The target is a barstar family protein from Oleidesulfovibrio, or possibly one domain of it. Its binding site combines strands, a loop and helices, mixing hydrophobic and charged side chains.

Target sequence: MKDRQLLLFTDSSVHFCSKQSDIRDRYAESKVMETSFANVKSKLDLMIEIEKVMQFPDYFGRNWDALEECMQDMKWLPAKHYILIIHDAEDCWKNIPEVVYTLIEIWVDSALYWRKRETAFHLVFTV

Starting binder, a 63-residue minibinder: SIEDKIAEVNDKIEATRYKLADVADKIFSGKGDIEENIEKYSELSEKFEELLRERKELIKQLQ

Predicted complex (target, then binder):
Amino acid sequence: MKDRQLLLFTDSSVHFCSKQSDIRDRYAESKVMETSFANVKSKLDLMIEIEKVMQFPDYFGRNWDALEECMQDMKWLPAKHYILIIHDAEDCWKNIPEVVYTLIEIWVDSALYWRKRETAFHLVFTV
Amino acid sequence: SIEDKIAEVNDKIEATRYKLADVADKIFSGKGDIEENIEKYSELSEKFEELLRERKELIKQLQ
Repeated sequence: MKDRQLLLFTDSSVHFCSKQSDIRDRYAESKVMETSFANVKSKLDLMIEIEKVMQFPDYFGRNWDALEECMQDMKWLPAKHYILIIHDAEDCWKNIPEVVYTLIEIWVDSALYWRKRETAFHLVFTV
Repeated sequence: SIEDKIAEVNDKIEATRYKLADVADKIFSGKGDIEENIEKYSELSEKFEELLRERKELIKQLQ
């Protein structure tokens, strides 16, 4: 059976992991960004939370196009690979699912961009 | 035609989105085997990413 651990060059960039998993040990050599969506109740809240955890520059416009541009830039936070861990996303999934789905699609587009540059770009939701 | 292929890929993308949403709902709600559903989400996500890549390549051919 193939090991489905989050490998640096896996074909999947969006994942779920249990909270008991030791996620940090699986992502050696990666910049680990970690936050909680417990207080994210809107698209704007999500944009502000992502801006903070990924350290986006002041010119970030807090819209979907700007999000994708910043995710494909990241020169203010250079790293070999990137992992974003999001805790407590259940209420977002229930209450603003369209916002979560849009984030996921933008993340996948950004991960495809980074894959061409041999950089892994993983998004992990804990449950 | 390229337009027809894009429409076919868009249909597959939409179908995969519904499956991804269904599996994620099971994961968050604790329905079924959580490890099985986490694995299923990973498999569907691989397919979703392949479809998005395919669509991007087809759109380039319209240029």

All structures and binding effects described here were computed, and none was measured. The binder began with two helices against the site. The first faced the target's F16, W93, Y101, E105 and V127, while the second ran from F16 past the D11 to S13 loop toward V108 and L112. Edited residues always belong to the binder.

The first variant was F28Y/K60R. F28 lay against the target's F16, A89, E90, W93 and V127, while K60 had no lasting contact. Carrying both edits, the binder was predicted to attach about as firmly as before, so neither was kept. Y28 preserved the ring's contacts and added a hydrogen bond to W93, and R60 stayed clear of the target.

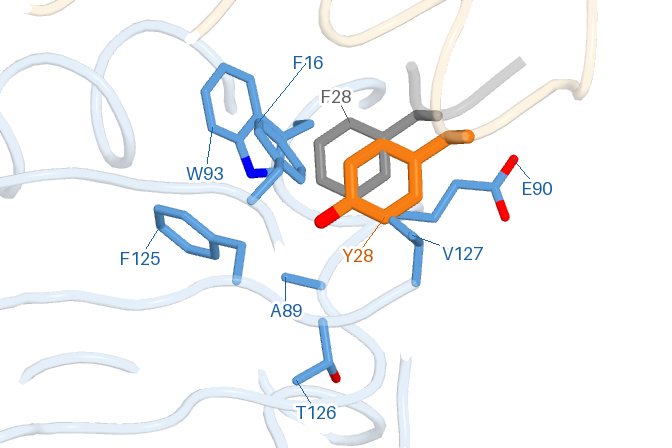
F28Y, with the old side chain in gray, the new one in orange and target residues in blue, including F16, W93 and V127. The close-ups each come from a single predicted structure, whose polar contacts are dashed; the text goes by what most predictions agree on, which may be fewer bonds.

S45M/R53L, written as edits S45->M/R53->L, changed the second helix, where S45 hydrogen-bonded to the target's S12 and R53 rested on L112. The model suggested higher affinity, and this became the best design so far. M45 packed against S12 and V14, while L53 found no steady partner. Salt bridges also appeared from the binder's E49 and K56 to the target's R115 and D109, respectively. Covering V14 with a nonpolar side chain may have helped, but neither edit was tested alone.

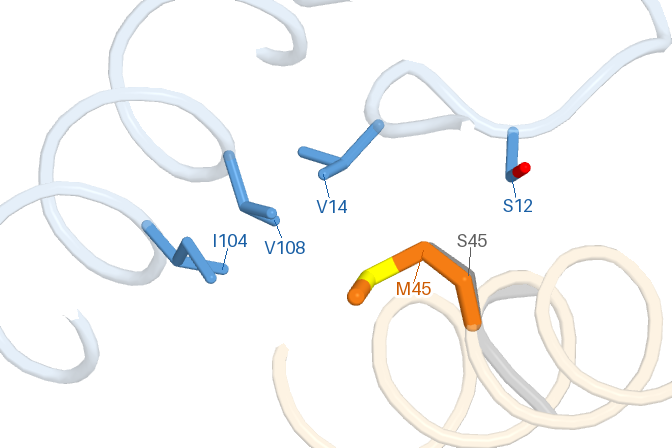
S45->M beside the target's S12, V14, I104 and V108.

D4->E altered a residue that lay away from the target. After this edit, predicted affinity was about the same, and it was not retained. E4 made no contact either, so a slightly longer acid probably had little to influence.

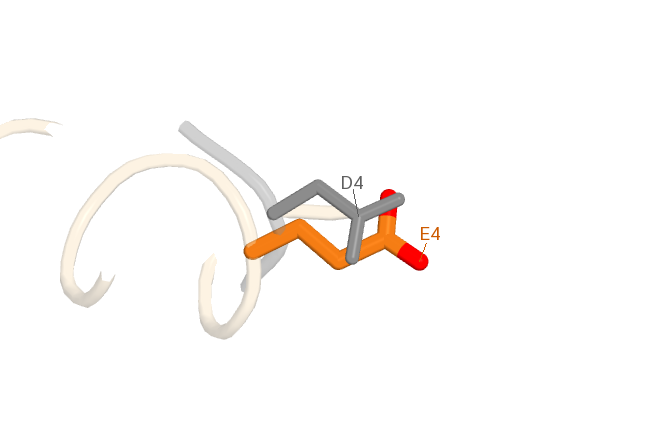
D4->E, with no target residue near enough to be drawn.

In I38->L/E49->W, the original I38 touched the target's F16 and C17. E49 hydrogen-bonded to the side chain and backbone of S13, lay against S12 and V108, and paired with R115. With these edits in place, the target was predicted to be engaged far worse than by the best design so far, and they were dropped. No reliable pose emerged, so the new contacts were unknown. A bulky indole could hardly reproduce the carboxylate's polar bonds, though L38 may have contributed.

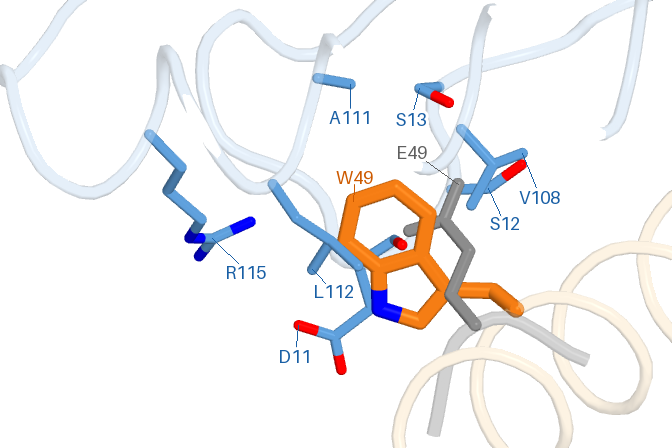
E49->W among target residues including S12, S13, V108 and R115.

S42->K replaced a serine hydrogen-bonded to the target's H15. No appreciable effect on affinity was expected, and serine stayed. K42 formed a salt bridge with the target's D11, and the binder's E46 no longer sat close to that like charge. These apparent advantages may only have offset the lost hydrogen bond.

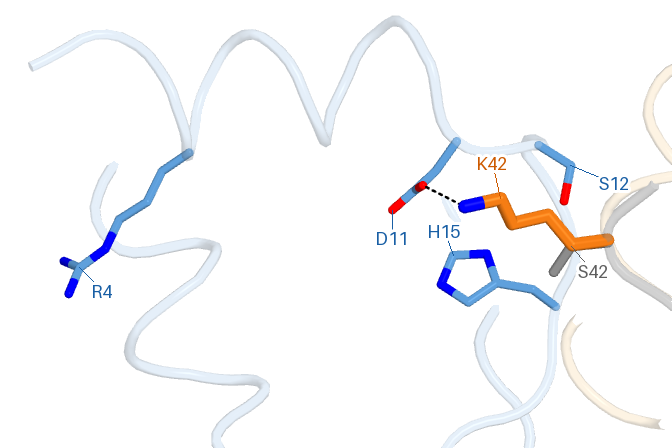
S42->K near the target's D11, S12 and H15.

R17->Y/Y41->E changed both helices, where R17 had a salt bridge to the target's E105 and Y41 leaned on F16. Carrying this pair, the binder was predicted to attach far less firmly, and the variant was discarded. The pose shifted, with Y17 against F16 and V127 and E41 hydrogen-bonded to H15. Losing the bridge and replacing an aromatic contact with a charge could both have been costly.

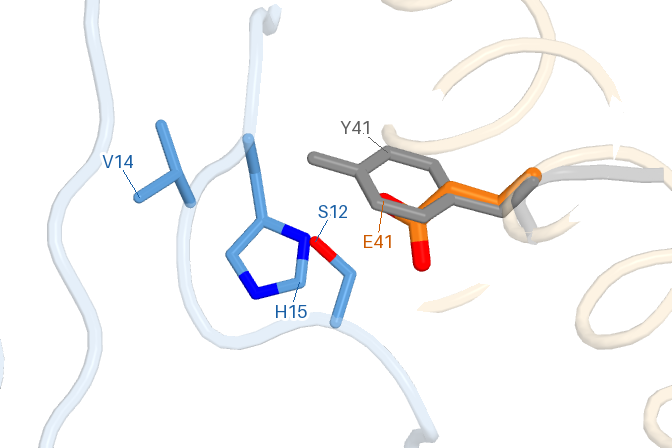
Y41->E with the target's S12, V14 and H15, the old binder overlaid on the new pose.

F28->Y was then tried alone, at the ring nestled among the target's F16, A89, E90, W93 and V127. The model suggested that it left affinity about where it was, so phenylalanine remained. Y28 again kept those contacts and hydrogen-bonded to W93, while the binder's E49 lost its bridge to R115. The shared aromatic ring seemed to matter more than the hydroxyl.

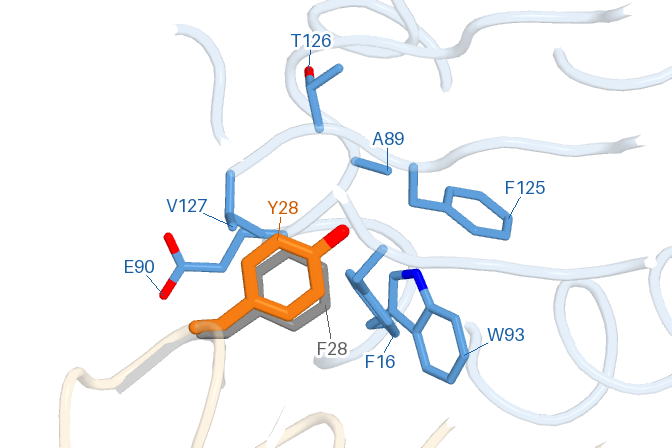
F28->Y amid target residues including F16, A89, W93 and V127.

E39->L affected a glutamate that only grazed the target's M1 and R4. After the edit, computed affinity was essentially unchanged, and it was not adopted. L39 had no persistent contact, suggesting that this position contributed little.

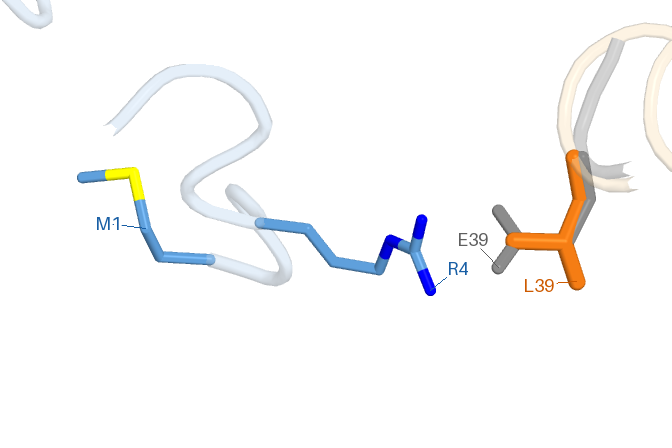
E39->L near the target's M1 and R4.

F48->Y added a hydroxyl to a ring resting on the target's E105. With it in place, the target was predicted to be engaged about as well as by the best design so far, which stood. Y48 touched V108 instead, and the bridge from the binder's K56 to D109 disappeared. Either ring apparently suited this helical surface.

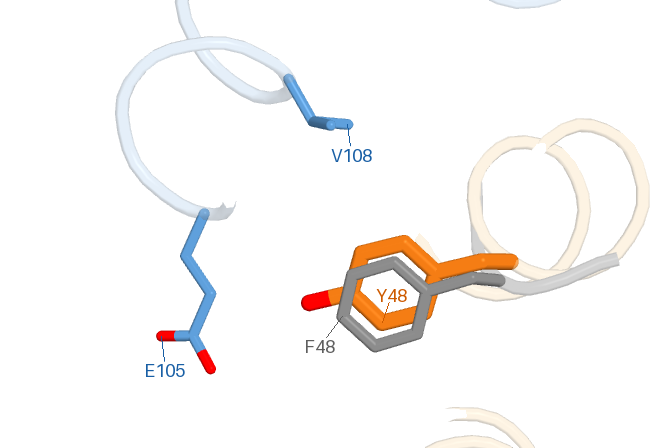
F48->Y beside the target's E105 and V108.

R17->M/E39->D altered the arginine paired with the target's E105 and the glutamate at the fringe of M1 and R4. The expected effect on affinity was negligible, and neither edit was carried forward. M17 packed against Y101, and D39 bridged to R4. These contacts may have compensated for the E105 bridge, or that bridge may have been worth little.

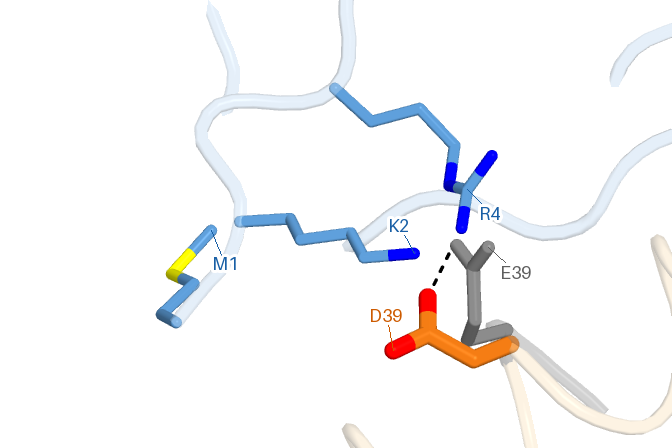
E39->D near the target's M1, K2 and R4.

A21->V enlarged a side chain that just brushed the target's Y101. Carrying it, the binder was predicted to attach more firmly, making this the best design so far. V21 reached both W93 and Y101. Nearby, the binder's R17 gained packing and a hydrogen bond with Y101, and its D25 hydrogen-bonded to W93. Valine probably filled space beside the aromatic rings that alanine had left open. The gain came despite losing the salt bridges to R115 and D109.

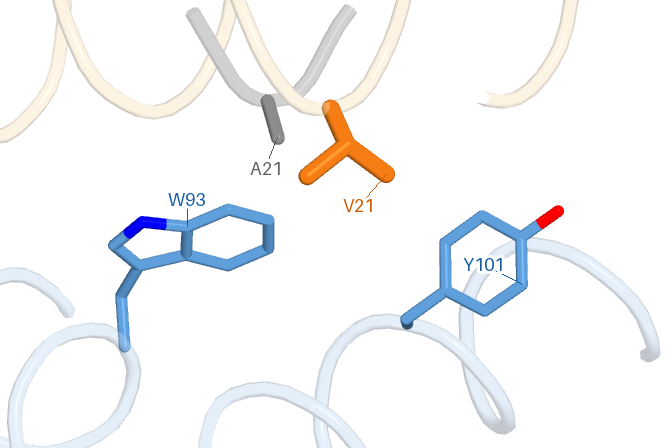
A21->V beside the target's W93 and Y101.

For I27->T/K56->R, the starting point was I27 against the target's F16 and V127, with K56 scarcely reaching L112. The model suggested far lower affinity, and the pair was rejected. T27 kept the same neighbours but offered them a smaller, more polar surface. R56 bridged to D109 yet approached the positive K116, and the binder's R17 and V21 lost their contacts with Y101 and W93, respectively. Poorer packing and charge repulsion were both plausible causes.

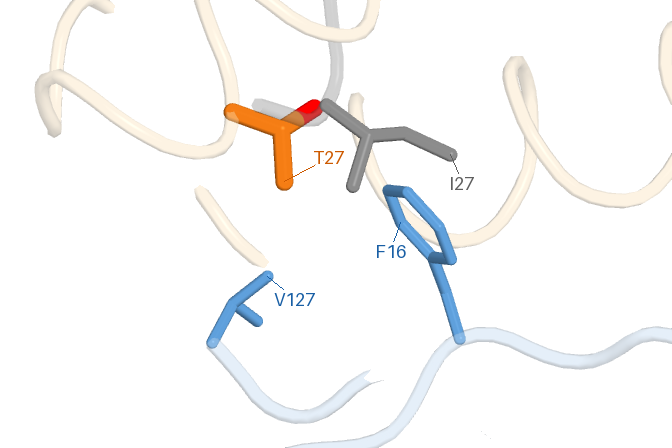
I27->T next to the target's F16 and V127.

Y41->K replaced a ring lying across the target's V14 and F16. After this edit, predicted affinity was far lower, so tyrosine stayed. The binder shifted, placing K41 against F16 and W93, while R17 lost its polar bonds to the target and V21 left W93. As with the earlier glutamate, a charged side chain seemed a poor substitute on this hydrophobic patch, and here the edit stood alone.

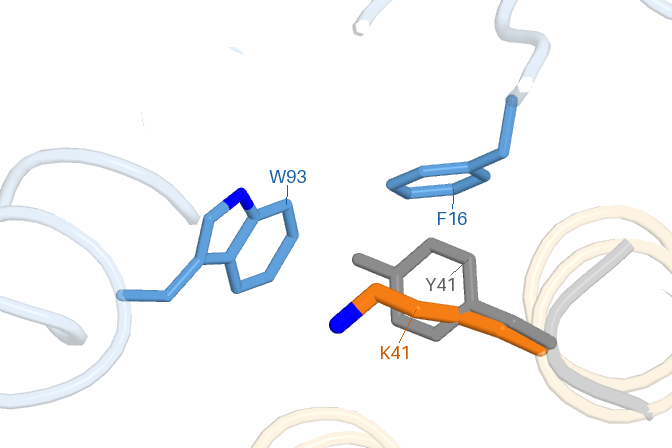
Y41->K with the target's F16 and W93, the old binder overlaid on the new pose.

V21->I/D25->Y changed two neighbours of the target's W93. V21 touched it and Y101, while D25 lay against it and made a hydrogen bond. With both edits in place, the target was predicted to be engaged worse than by the best design so far, and they were set aside. I21 touched only Y101, and Y25 made no lasting contact. Both positions had let go of W93, perhaps because the larger side chains fitted poorly.

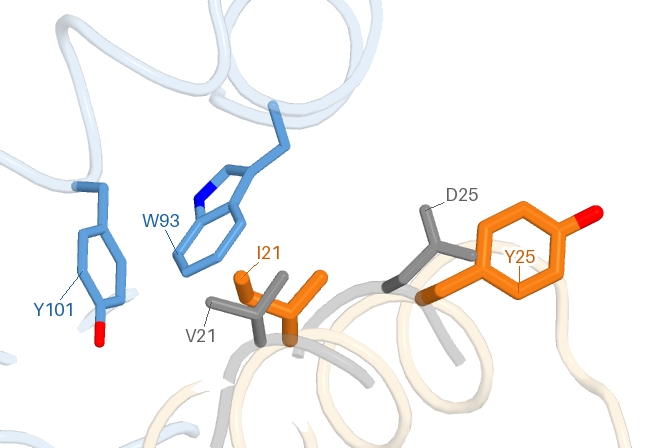
V21->I/D25->Y near the target's W93 and Y101.

R17->K/I27->V made two conservative substitutions. R17 had contacted the target's Y101 and E105, and I27 its F16 and V127. The predicted effect on affinity was strongly detrimental, and neither was kept. K17 retained the E105 bridge but lost Y101, V27 kept its partners, and the binder's V21 and D25 came away from W93. Shortening either side chain may have unsettled the first helix.

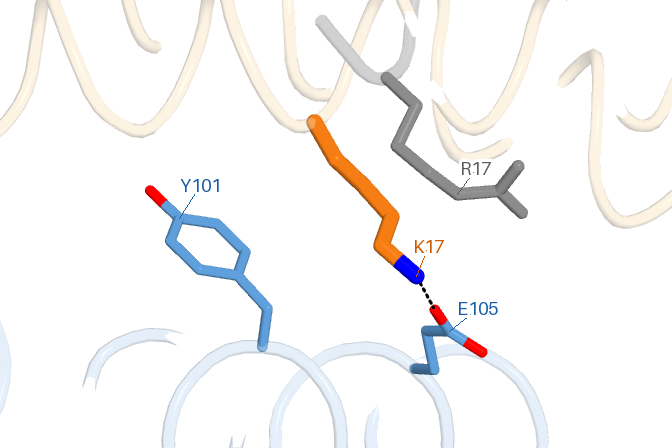
R17->K beside the target's Y101 and E105.

K56->E reversed the charge of a residue in marginal contact with the target's L112. Carrying it, the binder was predicted to attach more firmly, and it became the best design so far. E56 formed a salt bridge with the target's K116. Complementing that lysine was the likely benefit, consistent with the earlier like-charge encounter between R56 and K116.

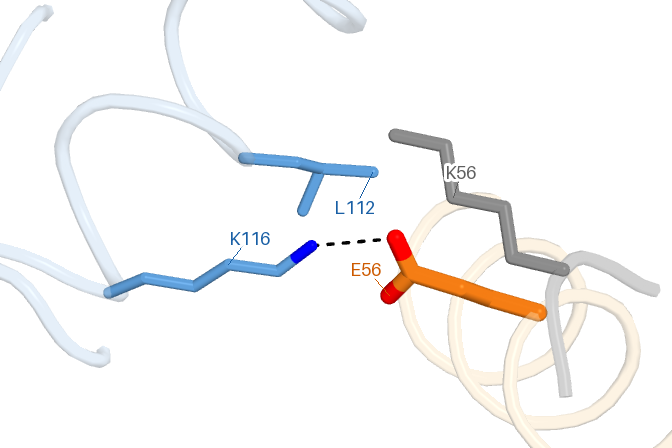
K56->E near the target's L112 and K116.

M45->V shortened a side chain touching the target's S12, V14 and V108. The model suggested that affinity stayed about where it was, and methionine was retained. V45 still covered S12 and V14, and the binder's E49 regained its bridge to R115. Reaching V108 from position 45 seemed dispensable.

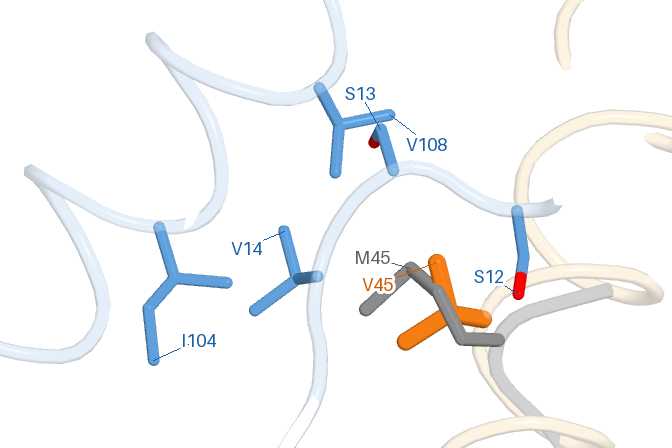
M45->V among target residues including S12, V14 and V108.

D25->E lengthened the acid that packed against and hydrogen-bonded to the target's W93. After the edit, predicted affinity was about the same, so aspartate remained. E25 preserved both interactions, suggesting that either length could present a carboxylate to the indole.

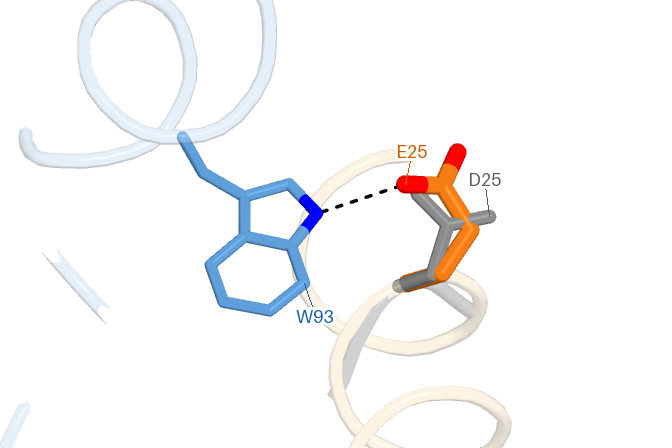
D25->E beside the target's W93.

I38->R put a charge where isoleucine touched the target's F16 and C17. With it in place, the target was predicted to be engaged about as well as by the best design so far, and it was not adopted. R38 lay against F16 and S18, its long hydrocarbon stem perhaps standing in for isoleucine.

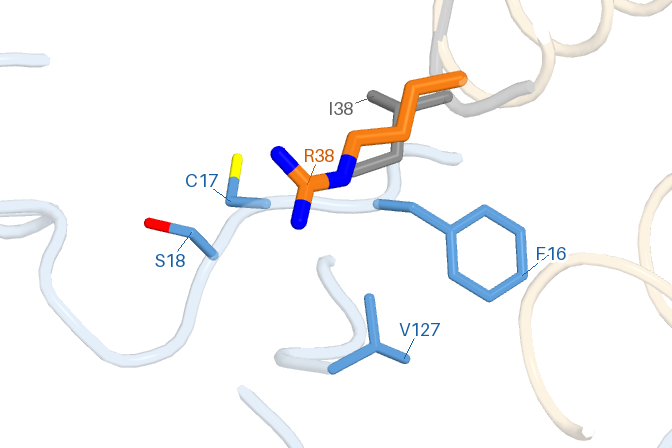
I38->R near the target's F16, C17, S18 and V127.

The best design overall carried A21->V/S45->M/R53->L/K56->E. It was predicted to bind far better than the starting binder, with a confidently modelled interface.

Final sequence: SIEDKIAEVNDKIEATRYKLVDVADKIFSGKGDIEENIEKYSELMEKFEELLLEREELIKQLQ

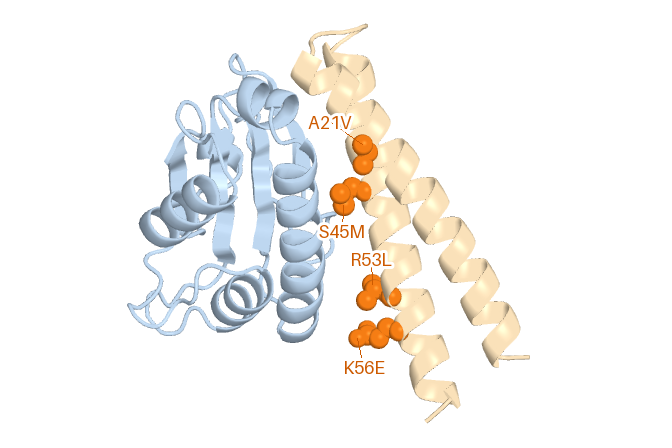
The final complex, with the target in pale blue, the binder in pale orange and side chains changed from the start as orange spheres.

The predictions favored hydrophobic coverage of the target's V14, F16, W93 and V127. On the binder, that meant phenylalanine or tyrosine at 28, tyrosine at 41, valine at 21 and probably isoleucine at 27, whose smaller replacements were tested only in pairs. Methionine or valine suited 45, and either aromatic ring tried suited 48. Around this core, the predictions favored an acid at 25 for the target's W93, glutamate at 56 for K116, and probably glutamate at 49 for S13. Arginine at 17 served E105, though its salt bridge was not shown to be essential. Positions 4, 38, 39 and 42 tolerated substitution, and extra polar bonds often brought no predicted gain. The clearest thing to avoid was a charge at 41, with more tentative warnings against bulk at 21, 25 or 49 and a positive charge facing the target's K116.